Scientist: An aspartate stands out in a loop of this site, with a helical binder gathered around it. The target is deoxyuridine 5'-triphosphate nucleotidohydrolase from Halorubrum, and the binder is a 75-residue minibinder.

Target: MFDSGATVAAALEAGDADLDDAQRQPNGVDLTVGEVFEQTTPGRIGRDGKGVGEREPVATEDGAYRLEAGTYVVRYGEPVRIPDGRIGFVLPRSTLLRNSCTLDTAVWDAGYEGVGEGRLDVGHAIEVEPGARIAQLVLAEADHDGTYEGAYQEENL

Starting binder: SPAYLYPPEELARRIRRVILRKIELEGPLSKEEIYALAERLFDRQARMNPGATRDSPAYAAVRAEVRQLVRELFQ

Co-folded model of the target and the binder:
Amino acid sequence: MFDSGATVAAALEAGDADLDDAQRQPNGVDLTVGEVFEQTTPGRIGRDGKGVGEREPVATEDGAYRLEAGTYVVRYGEPVRIPDGRIGFVLPRSTLLRNSCTLDTAVWDAGYEGVGEGRLDVGHAIEVEPGARIAQLVLAEADHDGTYEGAYQEENL
Amino acid sequence: SPAYLYPPEELARRIRRVILRKIELEGPLSKEEIYALAERLFDRQARMNPGATRDSPAYAAVRAEVRQLVRELFQ
Repeated sequence: MFDSGATVAAALEAGDADLDDAQRQPNGVDLTVGEVFEQTTPGRIGRDGKGVGEREPVATEDGAYRLEAGTYVVRYGEPVRIPDGRIGFVLPRSTLLRNSCTLDTAVWDAGYEGVGEGRLDVGHAIEVEPGARIAQLVLAEADHDGTYEGAYQEENL
Repeated sequence: SPAYLYPPEELARRIRRVILRKIELEGPLSKEEIYALAERLFDRQARMNPGATRDSPAYAAVRAEVRQLVRELFQ
């Protein structure tokens, strides 16, 4: 079962999110662009450890991110707090897909709190303003075996 | 000219709104918790707005609004 948009909005607002009315959708909450980054060095994923490559912020030009084709990391504009008994999925809005872009975000476990990040693939050059709605968060009921205890807890708050 | 997401008065109203909504959802906050939350919310906005420093009109507006909110809640 997926929560109503009102239930998702309340969960985000309990985590100190500031939501505009346009972000409130029937089955979820739209997430906005906060910051955009380019990865500049390789990462490593080992059996016993992991490291994310270094990245540099992309500056705005005339109030927008002007993105050439390529892959970026996006940090969303909103903090999230995933309630117990739920997991979060973030999917791209159709406008992003219709502009030859896509967005991937890992599953957000119950108990995760932070300002999350996703992978933005730009298939054709695009302008995106900070605060523009690019994704939607939905919450699904989950019978999980524990809550988030990972490395990104309380990130970017 | 620098691009701000919100003018000073609007940012202050938004931060007040977030604080009130948190109280509605999770119950009362102390004065100290309200001030700490307001600082965190301002710092989050400042990451996207280089001109939003602690000596800016935006910060002054936020501080004034939060002081007023504390007066309203704690008389």

Colleague: That is the target's Asp16, in an acidic stretch with Glu13, Asp18 and Asp20. All structures and outcomes here come from computer prediction, not from measurement. The residues we mutate are the binder's, and their partners are the target's.

Scientist: The first trial is L25A+L41Y. Leu25, in helix 1, rests against Ala10, Glu13 and Ala14, while Leu41, in helix 2, grazes Asp16. Does the pair damage binding?

Colleague: It does; predicted binding suffers badly. No reliable bound arrangement emerges. Alanine may leave the target's helix uncovered, or tyrosine may crowd the loop, but the two effects can't be separated.

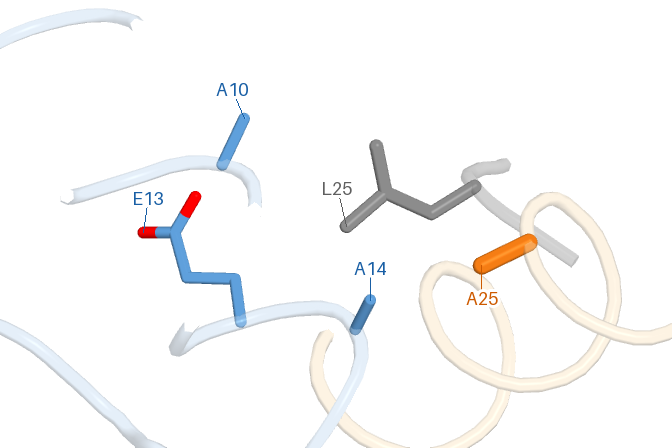
L25A beside the target's Ala10, Glu13 and Ala14, with the old side chain gray, the new one orange and target residues blue. Only one of the repeated predictions is pictured each time, with dashes for its possible hydrogen bonds; a bond that most other predictions lack is treated as absent in the text.

Scientist: Arg40, in helix 2, forms a salt bridge with Asp16. Does R40S improve complementarity?

Colleague: No, modelled binding worsens sharply, and the binder has no convincing placement. Serine is short and neutral, so the lost charge pairing probably matters.

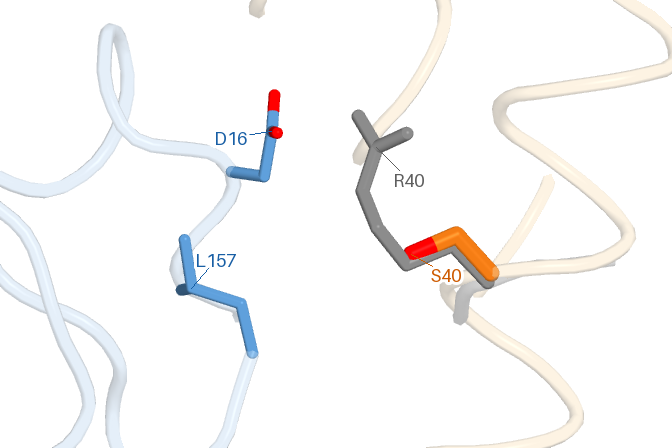
R40S overlaid on the earlier pose, near the target's Asp16 and Leu157.

Scientist: In the same helix, Leu37 touches Asp16 and Met48 lies against Gly34. True or false: L37F+M48K would boost affinity.

Colleague: False; predicted affinity falls steeply, with no dependable complex. The ring may be too bulky, or lysine's charge may be unwelcome against glycine. Either could be responsible.

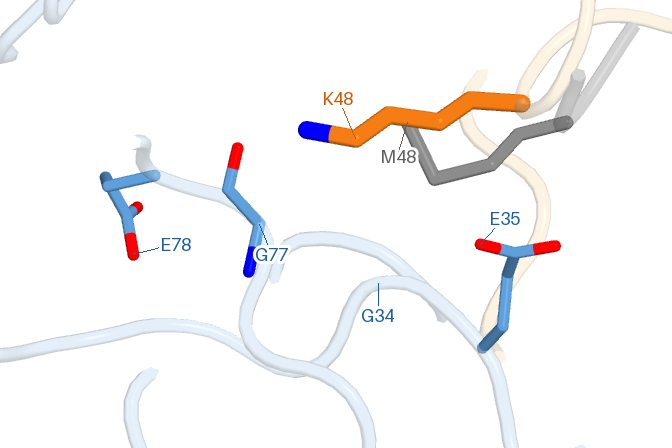
M48K overlaid on the earlier pose, near the target's Gly34 and Glu35.

Scientist: Arg44, also in helix 2, hydrogen-bonds to the Asp16 backbone and leans on Pro79. Suppose R44K were introduced. What would happen?

Colleague: Binding is predicted to weaken greatly, and the docking becomes uncertain. Lysine keeps the charge, so arginine's reach and flat guanidinium group seem to count.

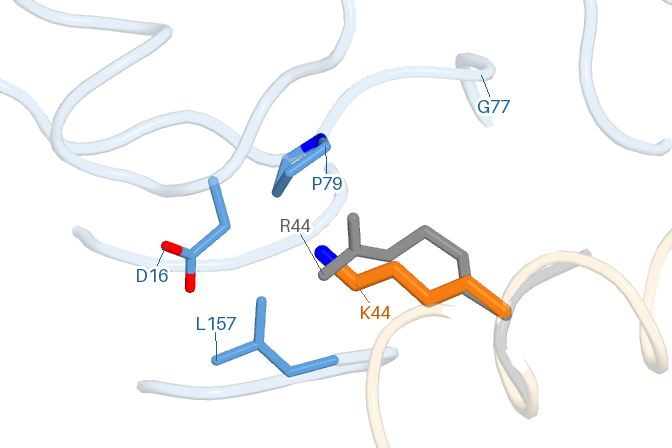
R44K overlaid on the earlier pose, near the target's Asp16 and Pro79.

Scientist: Glu26, in helix 1, touches Ala14 and pairs with Arg81. Gln45, in helix 2, has no lasting partner. Does binding get worse or better with E26S+Q45K?

Colleague: Better, by the prediction, and this becomes the current lead. Ser26 only brushes Ala14, while Lys45 lies against Asp18 and forms a salt bridge with it. The binder's Met48 also reaches Pro130 as its Leu5 lets go. More positive charge plausibly suits this acidic patch, though neither mutation alone can take the credit.

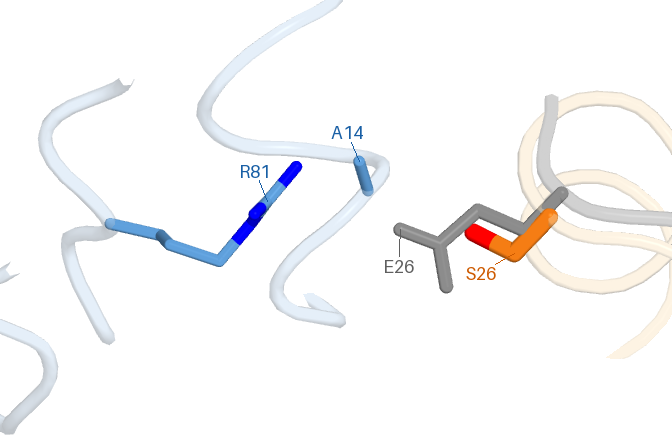
E26S beside the target's Ala14 and Arg81.

Scientist: Arg14, in helix 1, bridges to Asp18 and Asp20. If R14K were made, would binding suffer?

Colleague: Yes, heavily, in the model. Yet lysine keeps both salt bridges and rests on Asp18, while the binder's Met48 leaves Pro130. These contacts don't explain so large a drop.

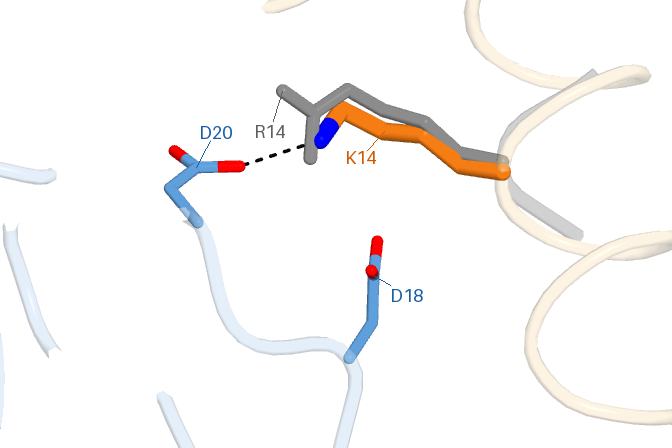
R14K beside the target's Asp18 and Asp20.

Scientist: Further along that helix, Arg21 lies against Glu13 and pairs with its charge. Assess whether R21Q damages binding.

Colleague: It does; computed binding is far weaker. Glutamine still touches Glu13 and hydrogen-bonds to the backbones of Glu13 and Ala17, but the binder's Lys22, Leu37 and Met48 lose contacts. Neutral hydrogen bonds apparently can't replace the salt bridge.

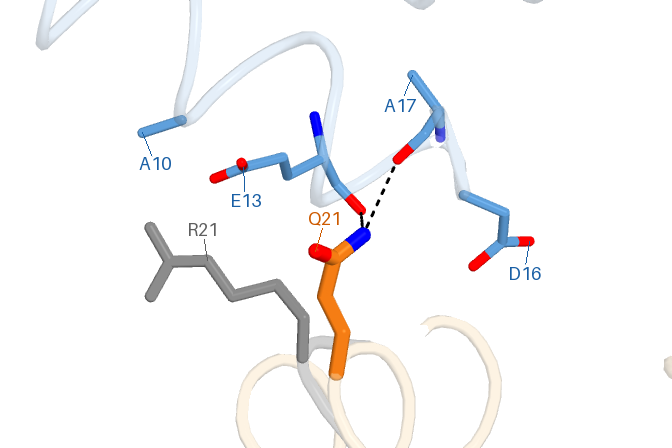
R21Q beside the target's Glu13 and Ala17.

Scientist: In the current lead, Met48 covers Gly34 and Pro130. Does M48L improve the fit?

Colleague: No, predicted binding is essentially unchanged, so methionine stays. Leucine keeps Gly34 and gives up Pro130, which suggests that this second contact is dispensable.

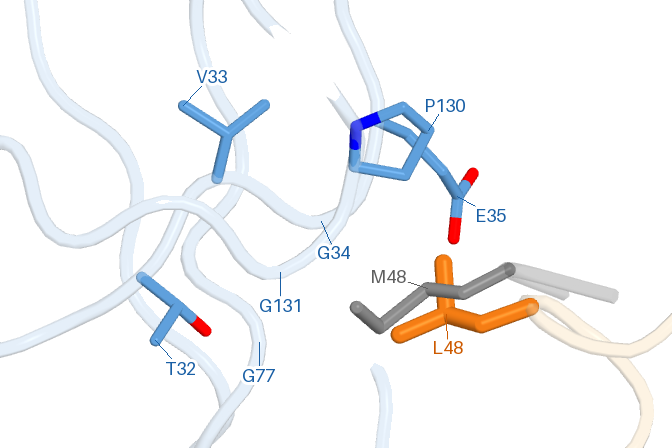
M48L beside the target's Gly34 and Pro130.

Scientist: Tyr6, in the N-terminal loop, just skims Asp20. True or false: Y6H would raise affinity.

Colleague: False; expected affinity stays about level. Histidine has no persistent contact, and tyrosine probably had little to lose. The mutation isn't kept.

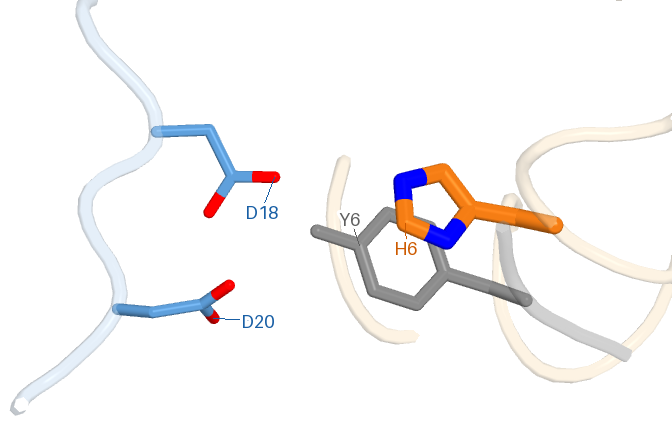
Y6H near the target's Asp18 and Asp20.

Scientist: Ala3, in that loop, has no regular partner. What would A3N do?

Colleague: The prediction shows little change, and alanine stays. Asparagine grazes Thr60 and Gly63, presumably too lightly to matter.

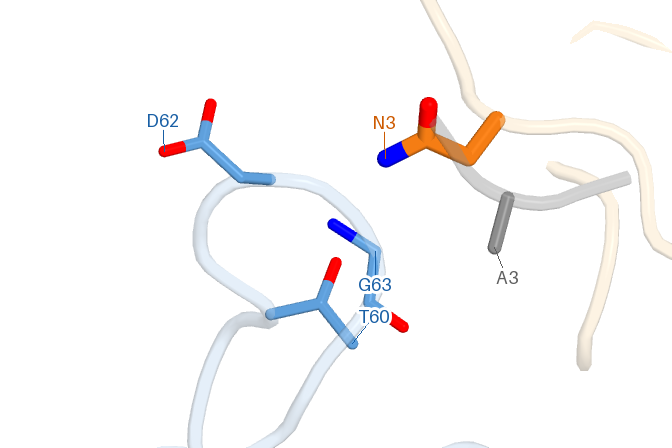
A3N near the target's Thr60 and Gly63.

Scientist: Val18, in helix 1, nestles against Asp16 and Asp18, and Met48 still meets Gly34 and Pro130. Is V18K+M48L worse or better?

Colleague: Much worse, computationally, with no trustworthy bound structure. Since M48L alone is tolerated, V18K is the likely cause. Even between aspartates, a snug spot may need a compact side chain more than a charge.

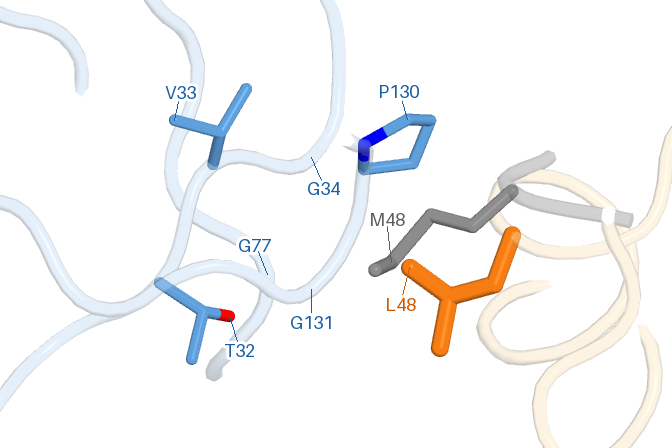
M48L overlaid on the earlier pose, near the target's Gly34 and Pro130.

Scientist: Pro2, near the binder's tip, makes no sustained contact. Would binding suffer with P2A?

Colleague: No, it is predicted to hold steady. Alanine finds no partner either, so this position seems peripheral. The current lead keeps proline.

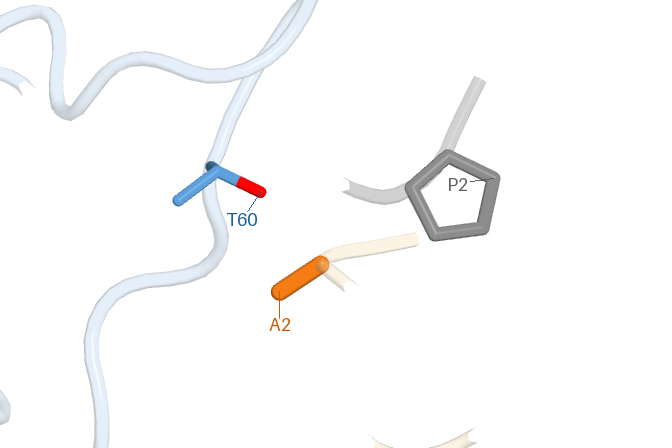
P2A near the target's Thr60, with the old binder overlaid on the new pose.

Scientist: Lys45 has both packing and a salt bridge with Asp18. Assess whether K45R harms binding.

Colleague: It does; modelled binding drops a long way. Arginine keeps the bridge but loses the packing, and the binder's Met48 leaves Pro130. Its broader tip may fit poorly, though these small changes hardly account for the loss.

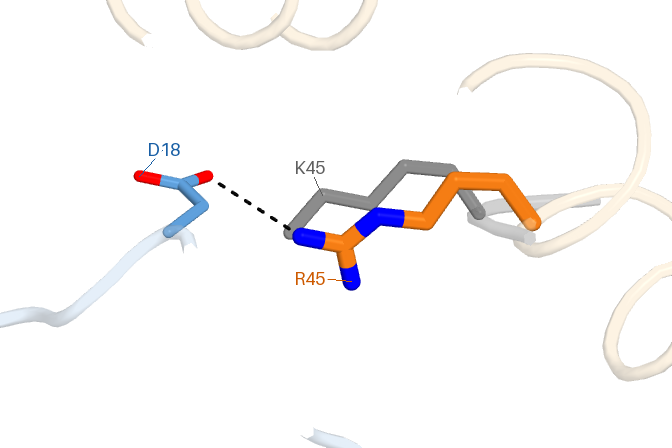
K45R beside the target's Asp18.

Scientist: Arg44 now rests on Pro79. Arg47, also in helix 2, touches Glu35 and hydrogen-bonds to the backbones of Asn156 and Leu157. Does R44K+R47Q improve complementarity?

Colleague: No, predicted binding is far worse. The binder sits differently: Lys44 pairs with Glu13, close to the like charge of the target's Arg24, and Gln47 has no stable contact. Both arginines may help position the helix, but R44K is already harmful alone, so the share of R47Q is unclear.

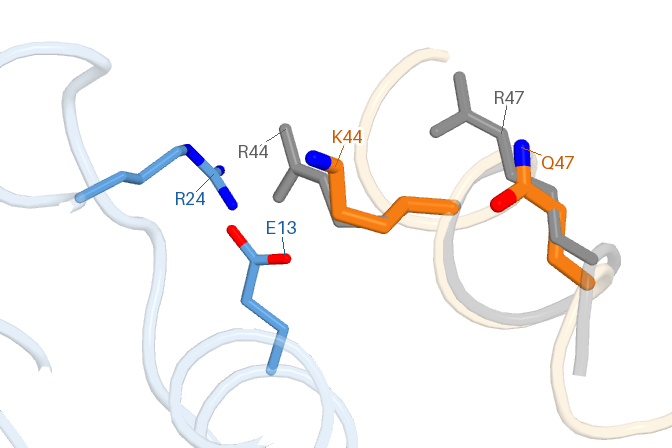
R44K+R47Q with the target's Glu13 and Arg24, the old binder overlaid on the new pose.

Scientist: Leu41 makes only glancing contact with Asp16. True or false: L41F would boost affinity.

Colleague: True, predicted affinity goes up, and this becomes the current lead. Phenylalanine settles against Asp18, where the binder's Lys45 stops packing but keeps its salt bridge. The ring probably fills space that leucine leaves open. Tyrosine might have done likewise, but its only trial also removes Leu25.

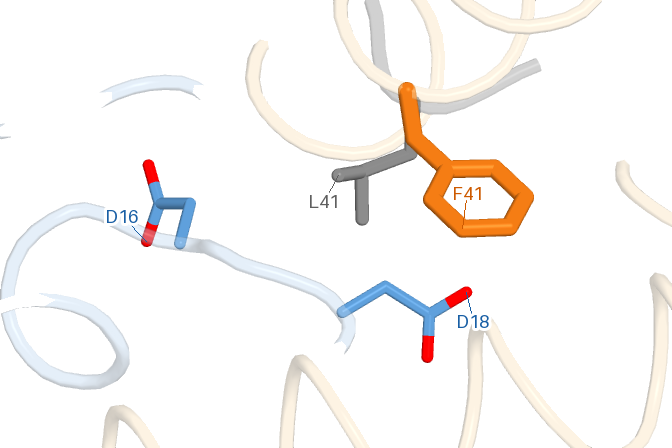
L41F beside the target's Asp16 and Asp18.

Scientist: Arg21 still pairs with Glu13, and Arg44 lies on Pro79. Suppose we introduce R21H+R44K.

Colleague: Binding is expected to weaken severely, and no credible pose appears. Histidine is shorter and mostly neutral, so it probably can't sustain the salt bridge. With R44K present, though, its own cost is unknown.

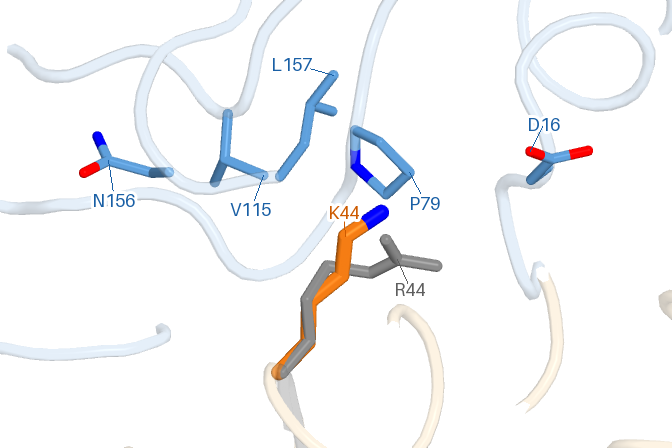
R44K overlaid on the earlier pose, near the target's Asp16 and Pro79.

Scientist: Ser26 brushes Ala14, and Arg44 contacts Pro79. Is binding worse or better with S26W+R44M?

Colleague: Far worse, the model indicates. Trp26 lies against Ala14 and Arg81 and hydrogen-bonds to the Ala14 backbone, while Met44 touches Pro79 and Val115. But the pose shifts: the binder's Tyr4 leaves Pro130, and its Lys22 loses contacts with Ala14 and Asp16. Tryptophan's bulk or the missing guanidinium could be the cause.

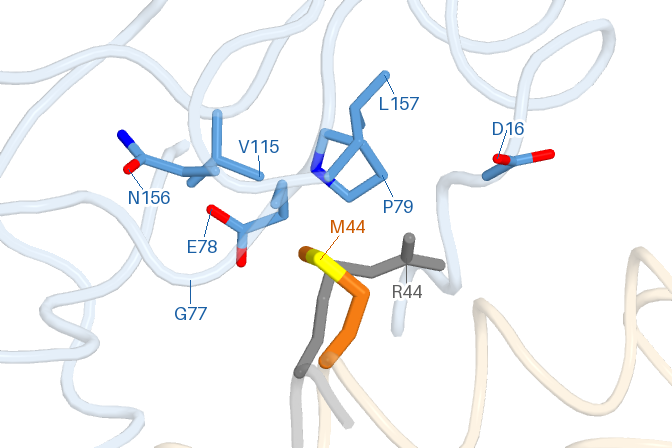
R44M beside the target's Pro79 and Val115.

Scientist: Which design is best overall?

Colleague: The one carrying E26S+L41F+Q45K. It is predicted to bind far better than the starting binder, with a confidently modelled interface.

Final binder: SPAYLYPPEELARRIRRVILRKIELSGPLSKEEIYALAERFFDRKARMNPGATRDSPAYAAVRAEVRQLVRELFQ

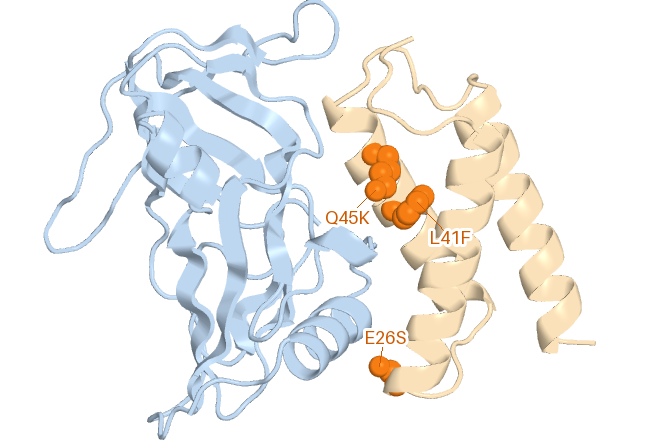
The final complex, with the target pale blue, the binder pale orange and the side chains that differ from the start as orange spheres.

Scientist: So what does this target want from a binder?

Colleague: The predictions favor positive side chains around its acidic stretch: Arg21 for Glu13, Arg40 for Asp16, Arg14 for Asp18 and Asp20, and Lys45 for Asp18. They also favor Arg44 against Pro79. Among these charges, they prefer compact Val18 and aromatic Phe41 on the target's loop, while position 48 accepts methionine or leucine over Gly34. Leu25, Leu37 and Arg47 look worth keeping, though each is changed only alongside another mutation. The binder's positions 2, 3 and 6 appear to matter little. Avoid neutralizing the salt bridges at 21 and 40, putting lysine at 18, or treating arginine and lysine as interchangeable: that swap is predicted to be costly at 14, 44 and 45.